User: The target is the alpha galactosidase C-terminal beta sandwich domain-containing protein from a Bryobacterales bacterium.

Target sequence: MLIVAALLAALNSSASPCALAQWAMGRGEKPAVLDIAVMQVEERGAGPARLAWQDPDVEIWVRPLDDGETALMLVNRAKRPVSADVIWRELGLGEKRAILRVFDVLKRKNLGKVHGGFAHRLEAGSCALFRLEP

Starting nanobody, numbered sequentially along the chain: QVQLVESGGGLVQPGGSLRLSCAASGFTLSDADMYWVRQAPGKGPEWLSHMSPDGSKIKYTDSVKGRFTISRDNAKNTLYLQMNSLKPDDTAVYYCVAFFPSDDQTEYWGQGTQVTVSS

Backbone model:
Amino acid sequence: MLIVAALLAALNSSASPCALAQWAMGRGEKPAVLDIAVMQVEERGAGPARLAWQDPDVEIWVRPLDDGETALMLVNRAKRPVSADVIWRELGLGEKRAILRVFDVLKRKNLGKVHGGFAHRLEAGSCALFRLEP
Amino acid sequence: QVQLVESGGGLVQPGGSLRLSCAASGFTLSDADMYWVRQAPGKGPEWLSHMSPDGSKIKYTDSVKGRFTISRDNAKNTLYLQMNSLKPDDTAVYYCVAFFPSDDQTEYWGQGTQVTVSS
């Protein structure tokens, strides 16, 4: 019972998607929640995050991870939902028709092999975090 | 069925040492990312150390670097945390965590073992 109560307290604590994603990218303060998938991205960092692309609504950040992987953060700065277009070549993540295996870290989903890039819908002021595996 | 069982916690004086064990069953340690995580009273949980599946990459959080050492014994399927130069701030419940980053990024936790550092 005590072990279950401690685990329930940890699971019931949550940080915003942006707080989690920023911390995983080596930016911002460590959140109070325990999310192993996000922690793995944070601790695997092999260098600083960089702003790889932006327009008035969307920022796309990339951070090198060990083993040649990349952390990808999408930020919606708008006060409305937007669709962010992620394109490998524009982010410096491949030459031509690069294929990356994409993991949605916050939703804990394997999106499989993705050719060239993908579109992702973001709620107003929200963030998304992905791990990209060559 | 994946199970993790921590042991080796207890009461120790400041400056002392303890070795924690995490016996794994239902999987082989070389199939997972292994973590040591602790939770101090009234604080959020904190990851301490990580060992990659093949054992080749080991990382520590800053507060334990140089004092704590993660290791494993593949024959016993057991993960260890050697804790030296213990401080009162190290008082916490210590958890062993197995993380499988493929597919849907599943995780498994042990029950935890209490470490108390006090005079």

Advisor: Every structure and binding outcome here comes from computation, not experiment.

User: Are Y35H in CDR1 and K59H in CDR2 likely to hurt the interaction?

Advisor: No, they are predicted to help, so this becomes the working design. Like the tyrosine, binder His35 lies against target Ile36 and Gln40, but it hydrogen-bonds to Gln40 instead of Glu43. Binder His59 gives up lysine's salt bridge to target Asp66 and its backbone contact at Glu43, and now packs against and hydrogen-bonds to Glu43. Compact polar rings may suit this helix, though neither mutation can be credited alone.

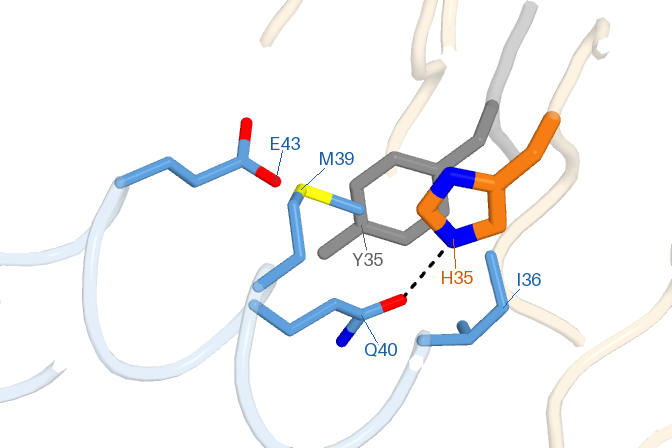
Y35H beside target Ile36, Gln40 and Glu43, with the old side chain gray, the new one orange and target residues blue. Dashes in these pictures mark polar contacts in a single prediction; the description keeps to bonds found in a majority of the models.

User: Are D33E in CDR1 and P101A in CDR3 likely to strengthen binding?

Advisor: No, the prediction is weaker binding. The longer binder Glu33 adds a hydrogen bond to target Gln40, and Ala101 keeps proline's backbone bond to target Arg131. However, binder His59 loses its bond to target Glu43, and removing proline may loosen the loop.

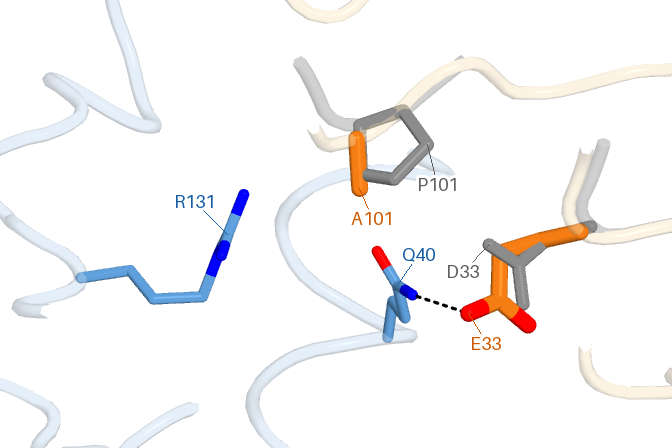
D33E and P101A with target Gln40 and Arg131.

User: Is H50Y in CDR2 worth synthesizing for tighter binding?

Advisor: No, it is predicted to bind worse. Binder His50 rests against target Gln40 and Glu43 and hydrogen-bonds to the latter, whereas tyrosine only grazes Gln40. The larger ring apparently cannot take over that bond.

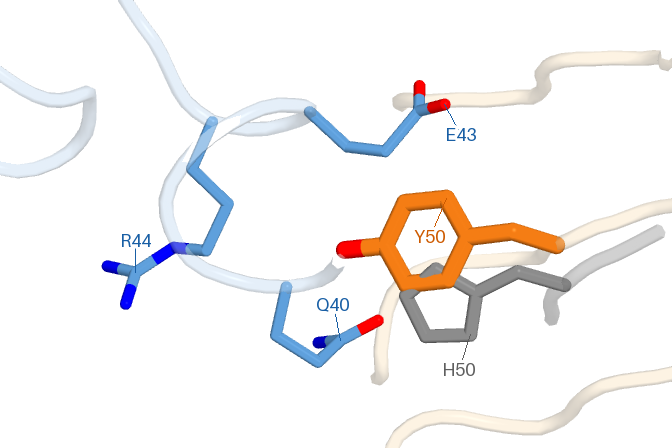
H50Y near target Gln40, Glu43 and Arg44.

User: Would D103N in CDR3 hurt the interaction?

Advisor: No, predicted binding stays about the same, so the working design stands. Binder Asp103 only brushes target Phe103 and Asn110. Asparagine forms a backbone-to-backbone hydrogen bond with Asn110, which needs no particular side chain, so the charge seems dispensable.

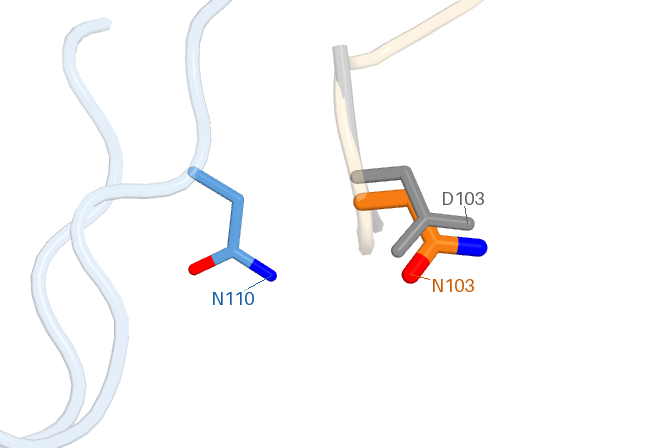
D103N beside target Asn110.

User: Should F99L with D104T, both in CDR3, strengthen binding?

Advisor: No, predicted binding is far weaker, with no reliable docked arrangement. Binder Phe99 normally covers target Ile36, Ala37 and Gln40, while binder Asp104 only skims target Arg108, Lys109 and Asn110. Losing the aromatic ring is a plausible cause, but this pair doesn't isolate it.

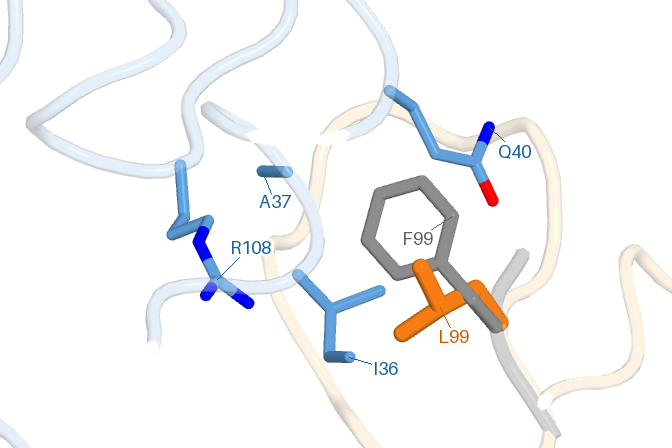
F99L, laid onto the working design's pose, with target Ile36, Ala37, Gln40 and Arg108.

User: Is S102T in CDR3 worth making?

Advisor: Probably not; computed binding looks unchanged. Binder Ser102 hardly reaches target Phe103, and threonine adds only a faint touch on target Arg131. Its extra methyl seems to find little to grip.

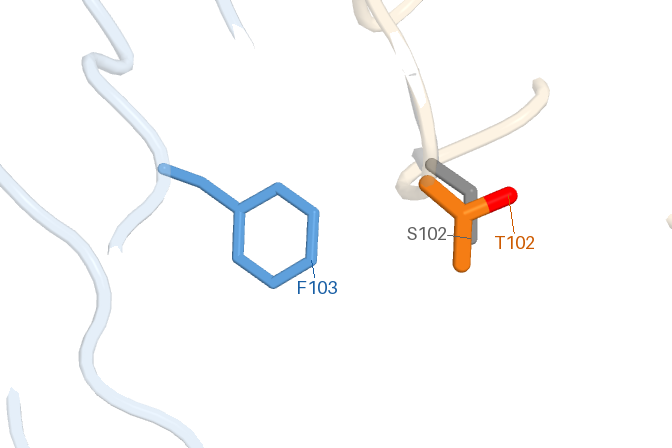
S102T near target Phe103.

User: Are D33L and S102D likely to hurt?

Advisor: Yes, they are predicted to weaken binding. Binder Leu33 leans on target Gln40 as aspartate does. Binder Asp102 gains a salt bridge to target Arg131 but sits near the like-charged Glu133, which may offset it. Binder His35 also loses its hydrogen bond to target Gln40.

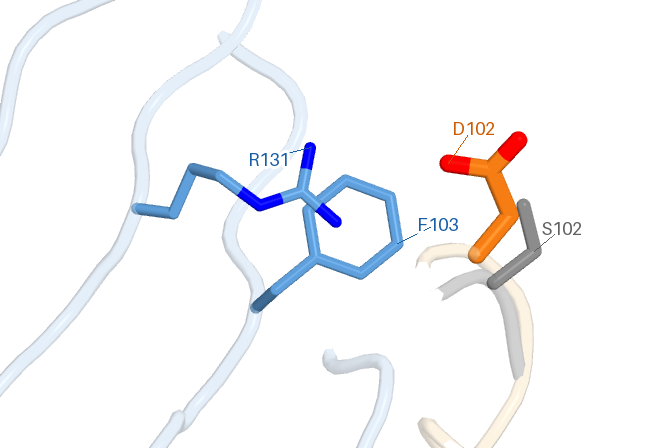
S102D with target Phe103 and Arg131.

User: Are K57Y in CDR2 and V97E in CDR3 likely to strengthen binding?

Advisor: No, the prediction is much worse, and the nanobody finds no convincing placement. Tyrosine cannot replace binder Lys57's salt bridges to target Asp66 and Asp67. Glutamate puts a charge where binder Val97 borders the hydrophobic target Ile36. Either could be responsible.

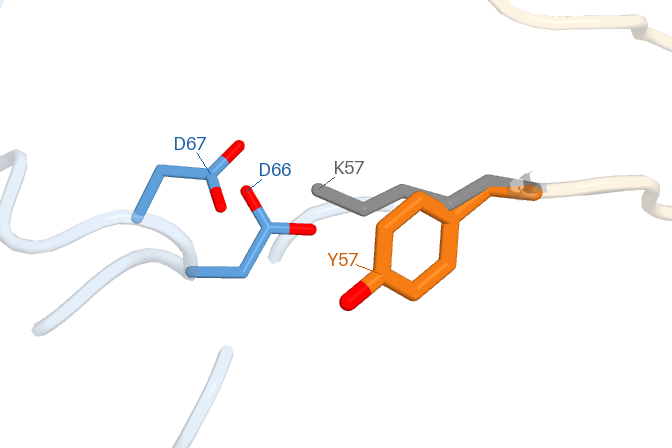
K57Y, laid onto the working design's pose, with target Asp66 and Asp67.

User: Is a variant with V97A and S102V worth synthesizing?

Advisor: No, it is expected to bind far worse, with no dependable pose. Binder Val97 and Ser102 make only marginal contact with target Ile36 and Phe103, respectively, so the contacts don't explain the drop. A change in CDR3's shape is one possibility.

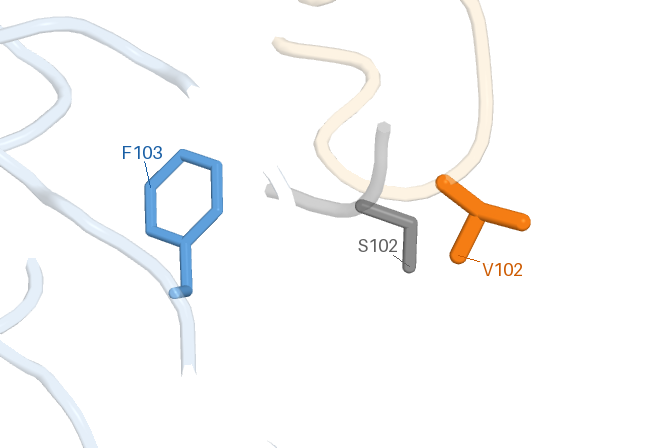
S102V near target Phe103.

User: Would D33N with S102A hurt the interaction?

Advisor: Yes, severely in the prediction, which yields no trustworthy complex. Binder Asp33, next to target Gln40, loses its charge, and binder Ser102, at the fringe of target Phe103, loses its hydroxyl. These modest contacts don't account for so large an effect.

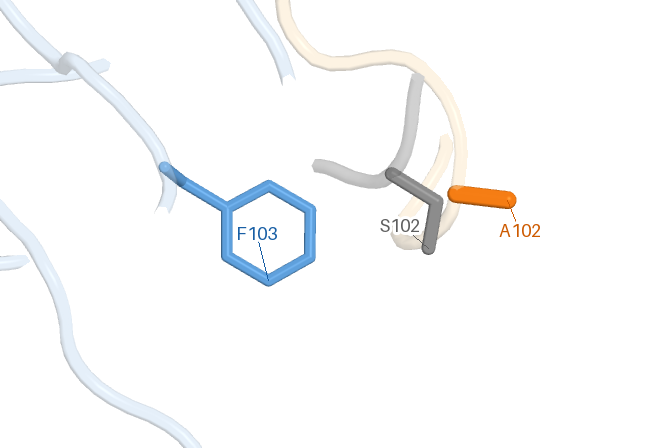
S102A, laid onto the working design's pose, near target Phe103.

User: Is F99I alone likely to strengthen binding?

Advisor: No, predicted binding falls sharply and the pose becomes uncertain. This isolates binder Phe99. Isoleucine is hydrophobic too, but its branched shape presumably cannot cover target Ile36, Ala37 and Gln40 as a flat ring does.

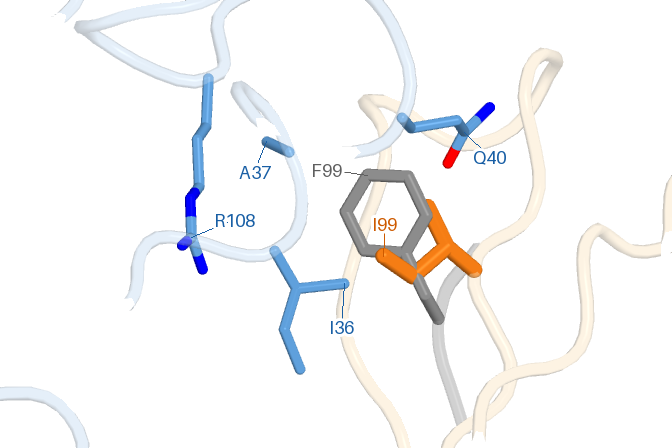
F99I with target Ile36, Ala37, Gln40 and Arg108.

User: Is F99I worth making together with S102K?

Advisor: No, this is also predicted to bind far worse, without a credible pose. Lysine replaces binder Ser102 near target Phe103, but losing the ring against target Ile36 is already enough for such a drop, so lysine's own effect is unclear.

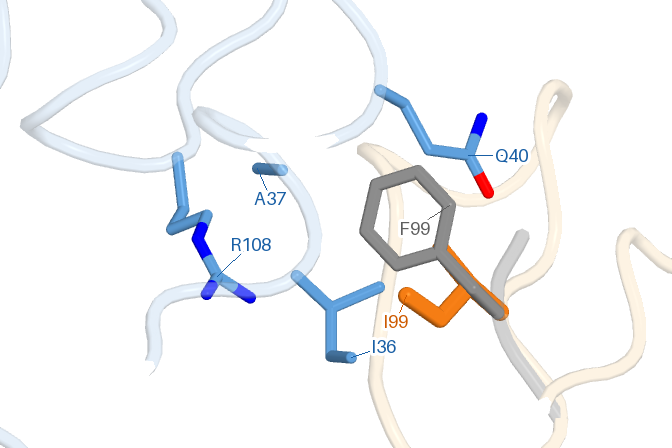
F99I, laid onto the working design's pose, with target Ile36, Ala37, Gln40 and Arg108.

User: Is E107T in CDR3 likely to hurt?

Advisor: No, the modelled interaction is about as good, and the working design stays. Binder Glu107 lies on target Ile36 and forms a salt bridge with target Arg108, while threonine merely grazes Ile36. Binder Gln105 also loses its backbone bond to Arg108. The contacts don't show why these losses cost so little.

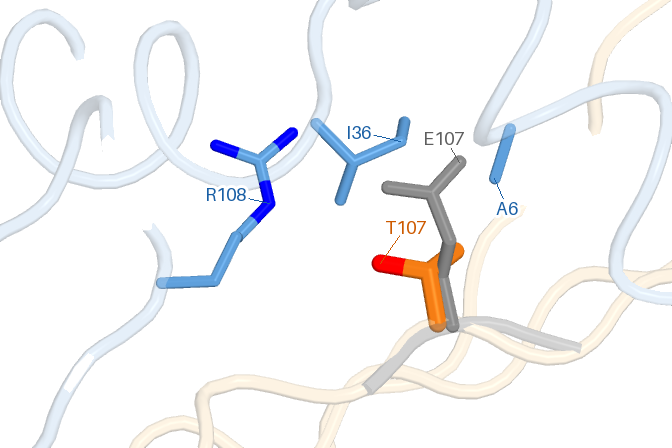
E107T with target Ala6, Ile36 and Arg108.

User: Should D33E with F99Y strengthen binding?

Advisor: No, it is predicted to weaken greatly. Binder Tyr99 still covers target Ile36, Ala37 and Gln40, while binder Glu33 makes less contact with Gln40 than aspartate. The added hydroxyl may be unwelcome at this largely hydrophobic spot, but the contacts show no clear cause, and the two effects can't be separated.

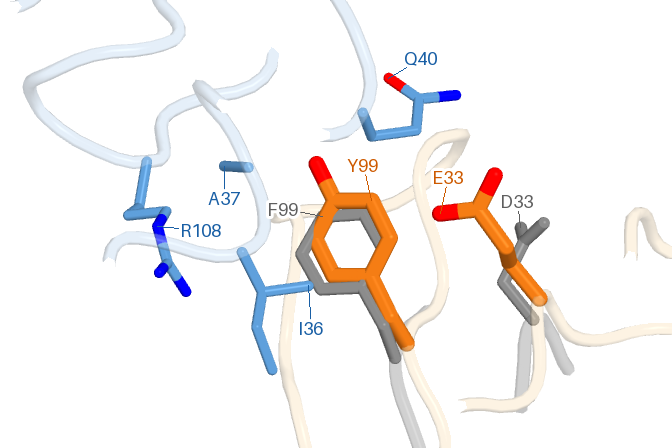
F99Y and D33E with target Ile36, Ala37, Gln40 and Arg108.

User: Is Q105L in CDR3 worth synthesizing?

Advisor: Yes, it is predicted to bind better and becomes the working design. Binder Gln105 hydrogen-bonds to the backbone of target Asp104 and rests on target Arg108. Leucine gives up that bond, keeps its own backbone bond to Arg108, and nestles against target Phe103, Val105 and Arg108. Covering this hydrophobic patch appears to be worth more than the polar contact.

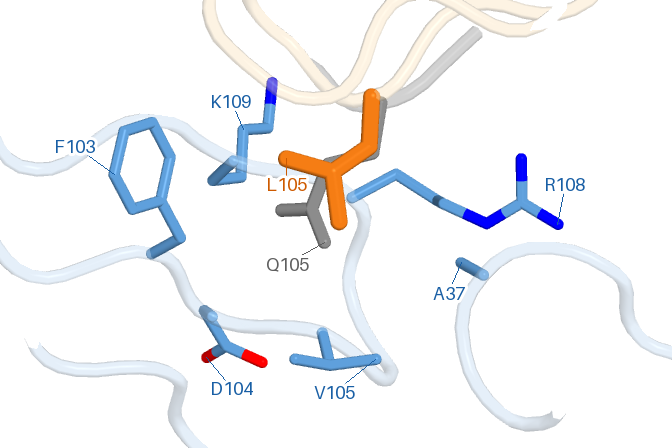
Q105L among target Phe103, Asp104, Val105, Arg108 and Lys109.

User: Would F99A hurt the interaction?

Advisor: Yes, predicted binding is far poorer, with no well-defined pose. Alanine at binder position 99 probably leaves a gap over target Ile36, Ala37 and Gln40, again suggesting that the ring anchors the interface.

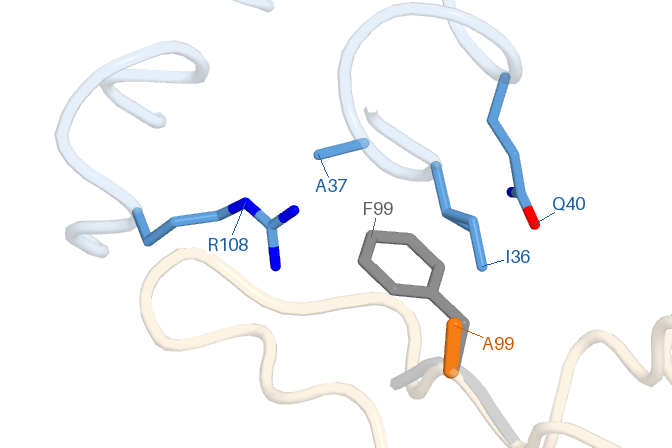
F99A, laid onto the working design's pose, with target Ile36, Ala37, Gln40 and Arg108.

User: Is P101L likely to strengthen binding?

Advisor: Yes, the prediction improves, and the mutation joins the working design. Binder Pro101 offers a backbone hydrogen bond to target Arg131, which leucine trades for packing against target Phe103 and Arg131. Binder Asp104 also gains a salt bridge to target Lys109, although binder Lys57 loses its bridge to target Asp66. Leucine's reach probably extends the hydrophobic cover, which the small alanine tried earlier could not do.

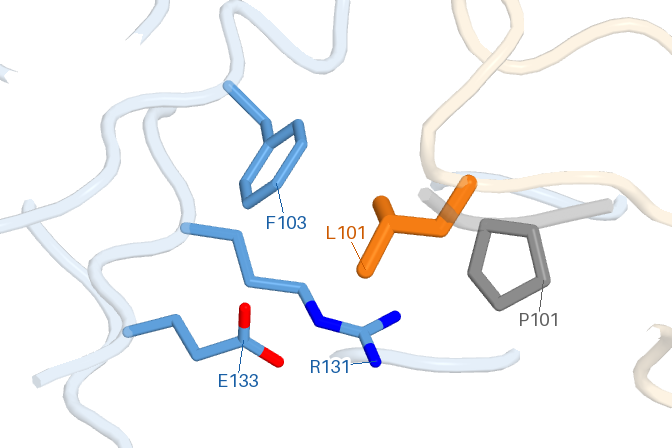
P101L with target Phe103, Arg131 and Glu133.

User: Which design is best overall?

Advisor: The one carrying Y35H, K59H, Q105L and P101L. It is predicted to bind far better than the starting nanobody, with a confidently modelled interface.

Its sequence is: QVQLVESGGGLVQPGGSLRLSCAASGFTLSDADMHWVRQAPGKGPEWLSHMSPDGSKIHYTDSVKGRFTISRDNAKNTLYLQMNSLKPDDTAVYYCVAFFLSDDLTEYWGQGTQVTVSS

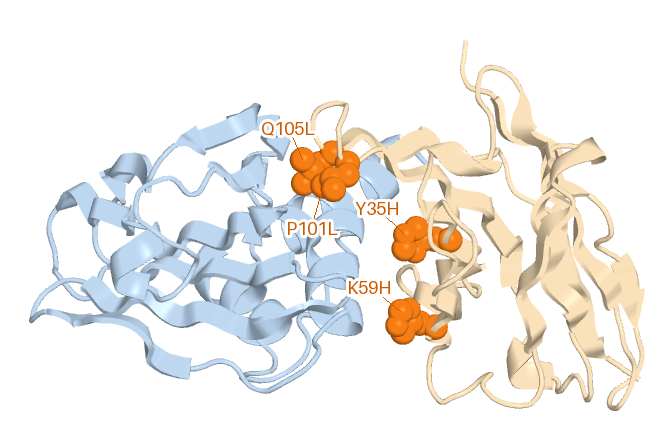
The final complex, with the target pale blue, the binder pale orange and the side chains that differ from the start as orange spheres.

User: What does this target want from a binder?

Advisor: Along the target helix from Ile36 to Glu43, the predictions favor phenylalanine at binder position 99, with compact polar rings nearby: binder His35 bonding to target Gln40, and binder His50 and His59 meeting target Glu43. The binder's framework residues Val37, Pro45 and Trp47 cover target Leu34, and binder Lys57 supplies a positive charge beside target Asp66 and Asp67.

Around target Phe103, they favor hydrophobic side chains, namely leucines at binder positions 101 and 105, even at the cost of hydrogen bonds. Binder positions 102, 103 and 107 tolerate threonine, asparagine and threonine, respectively, without predicted gain.

They argue against replacing binder Phe99 or putting tyrosine at binder position 50. Changes to binder Asp33, Lys57 and Val97, and removal of the hydroxyl at binder position 102, also call for caution, though those predicted losses all come from paired mutations.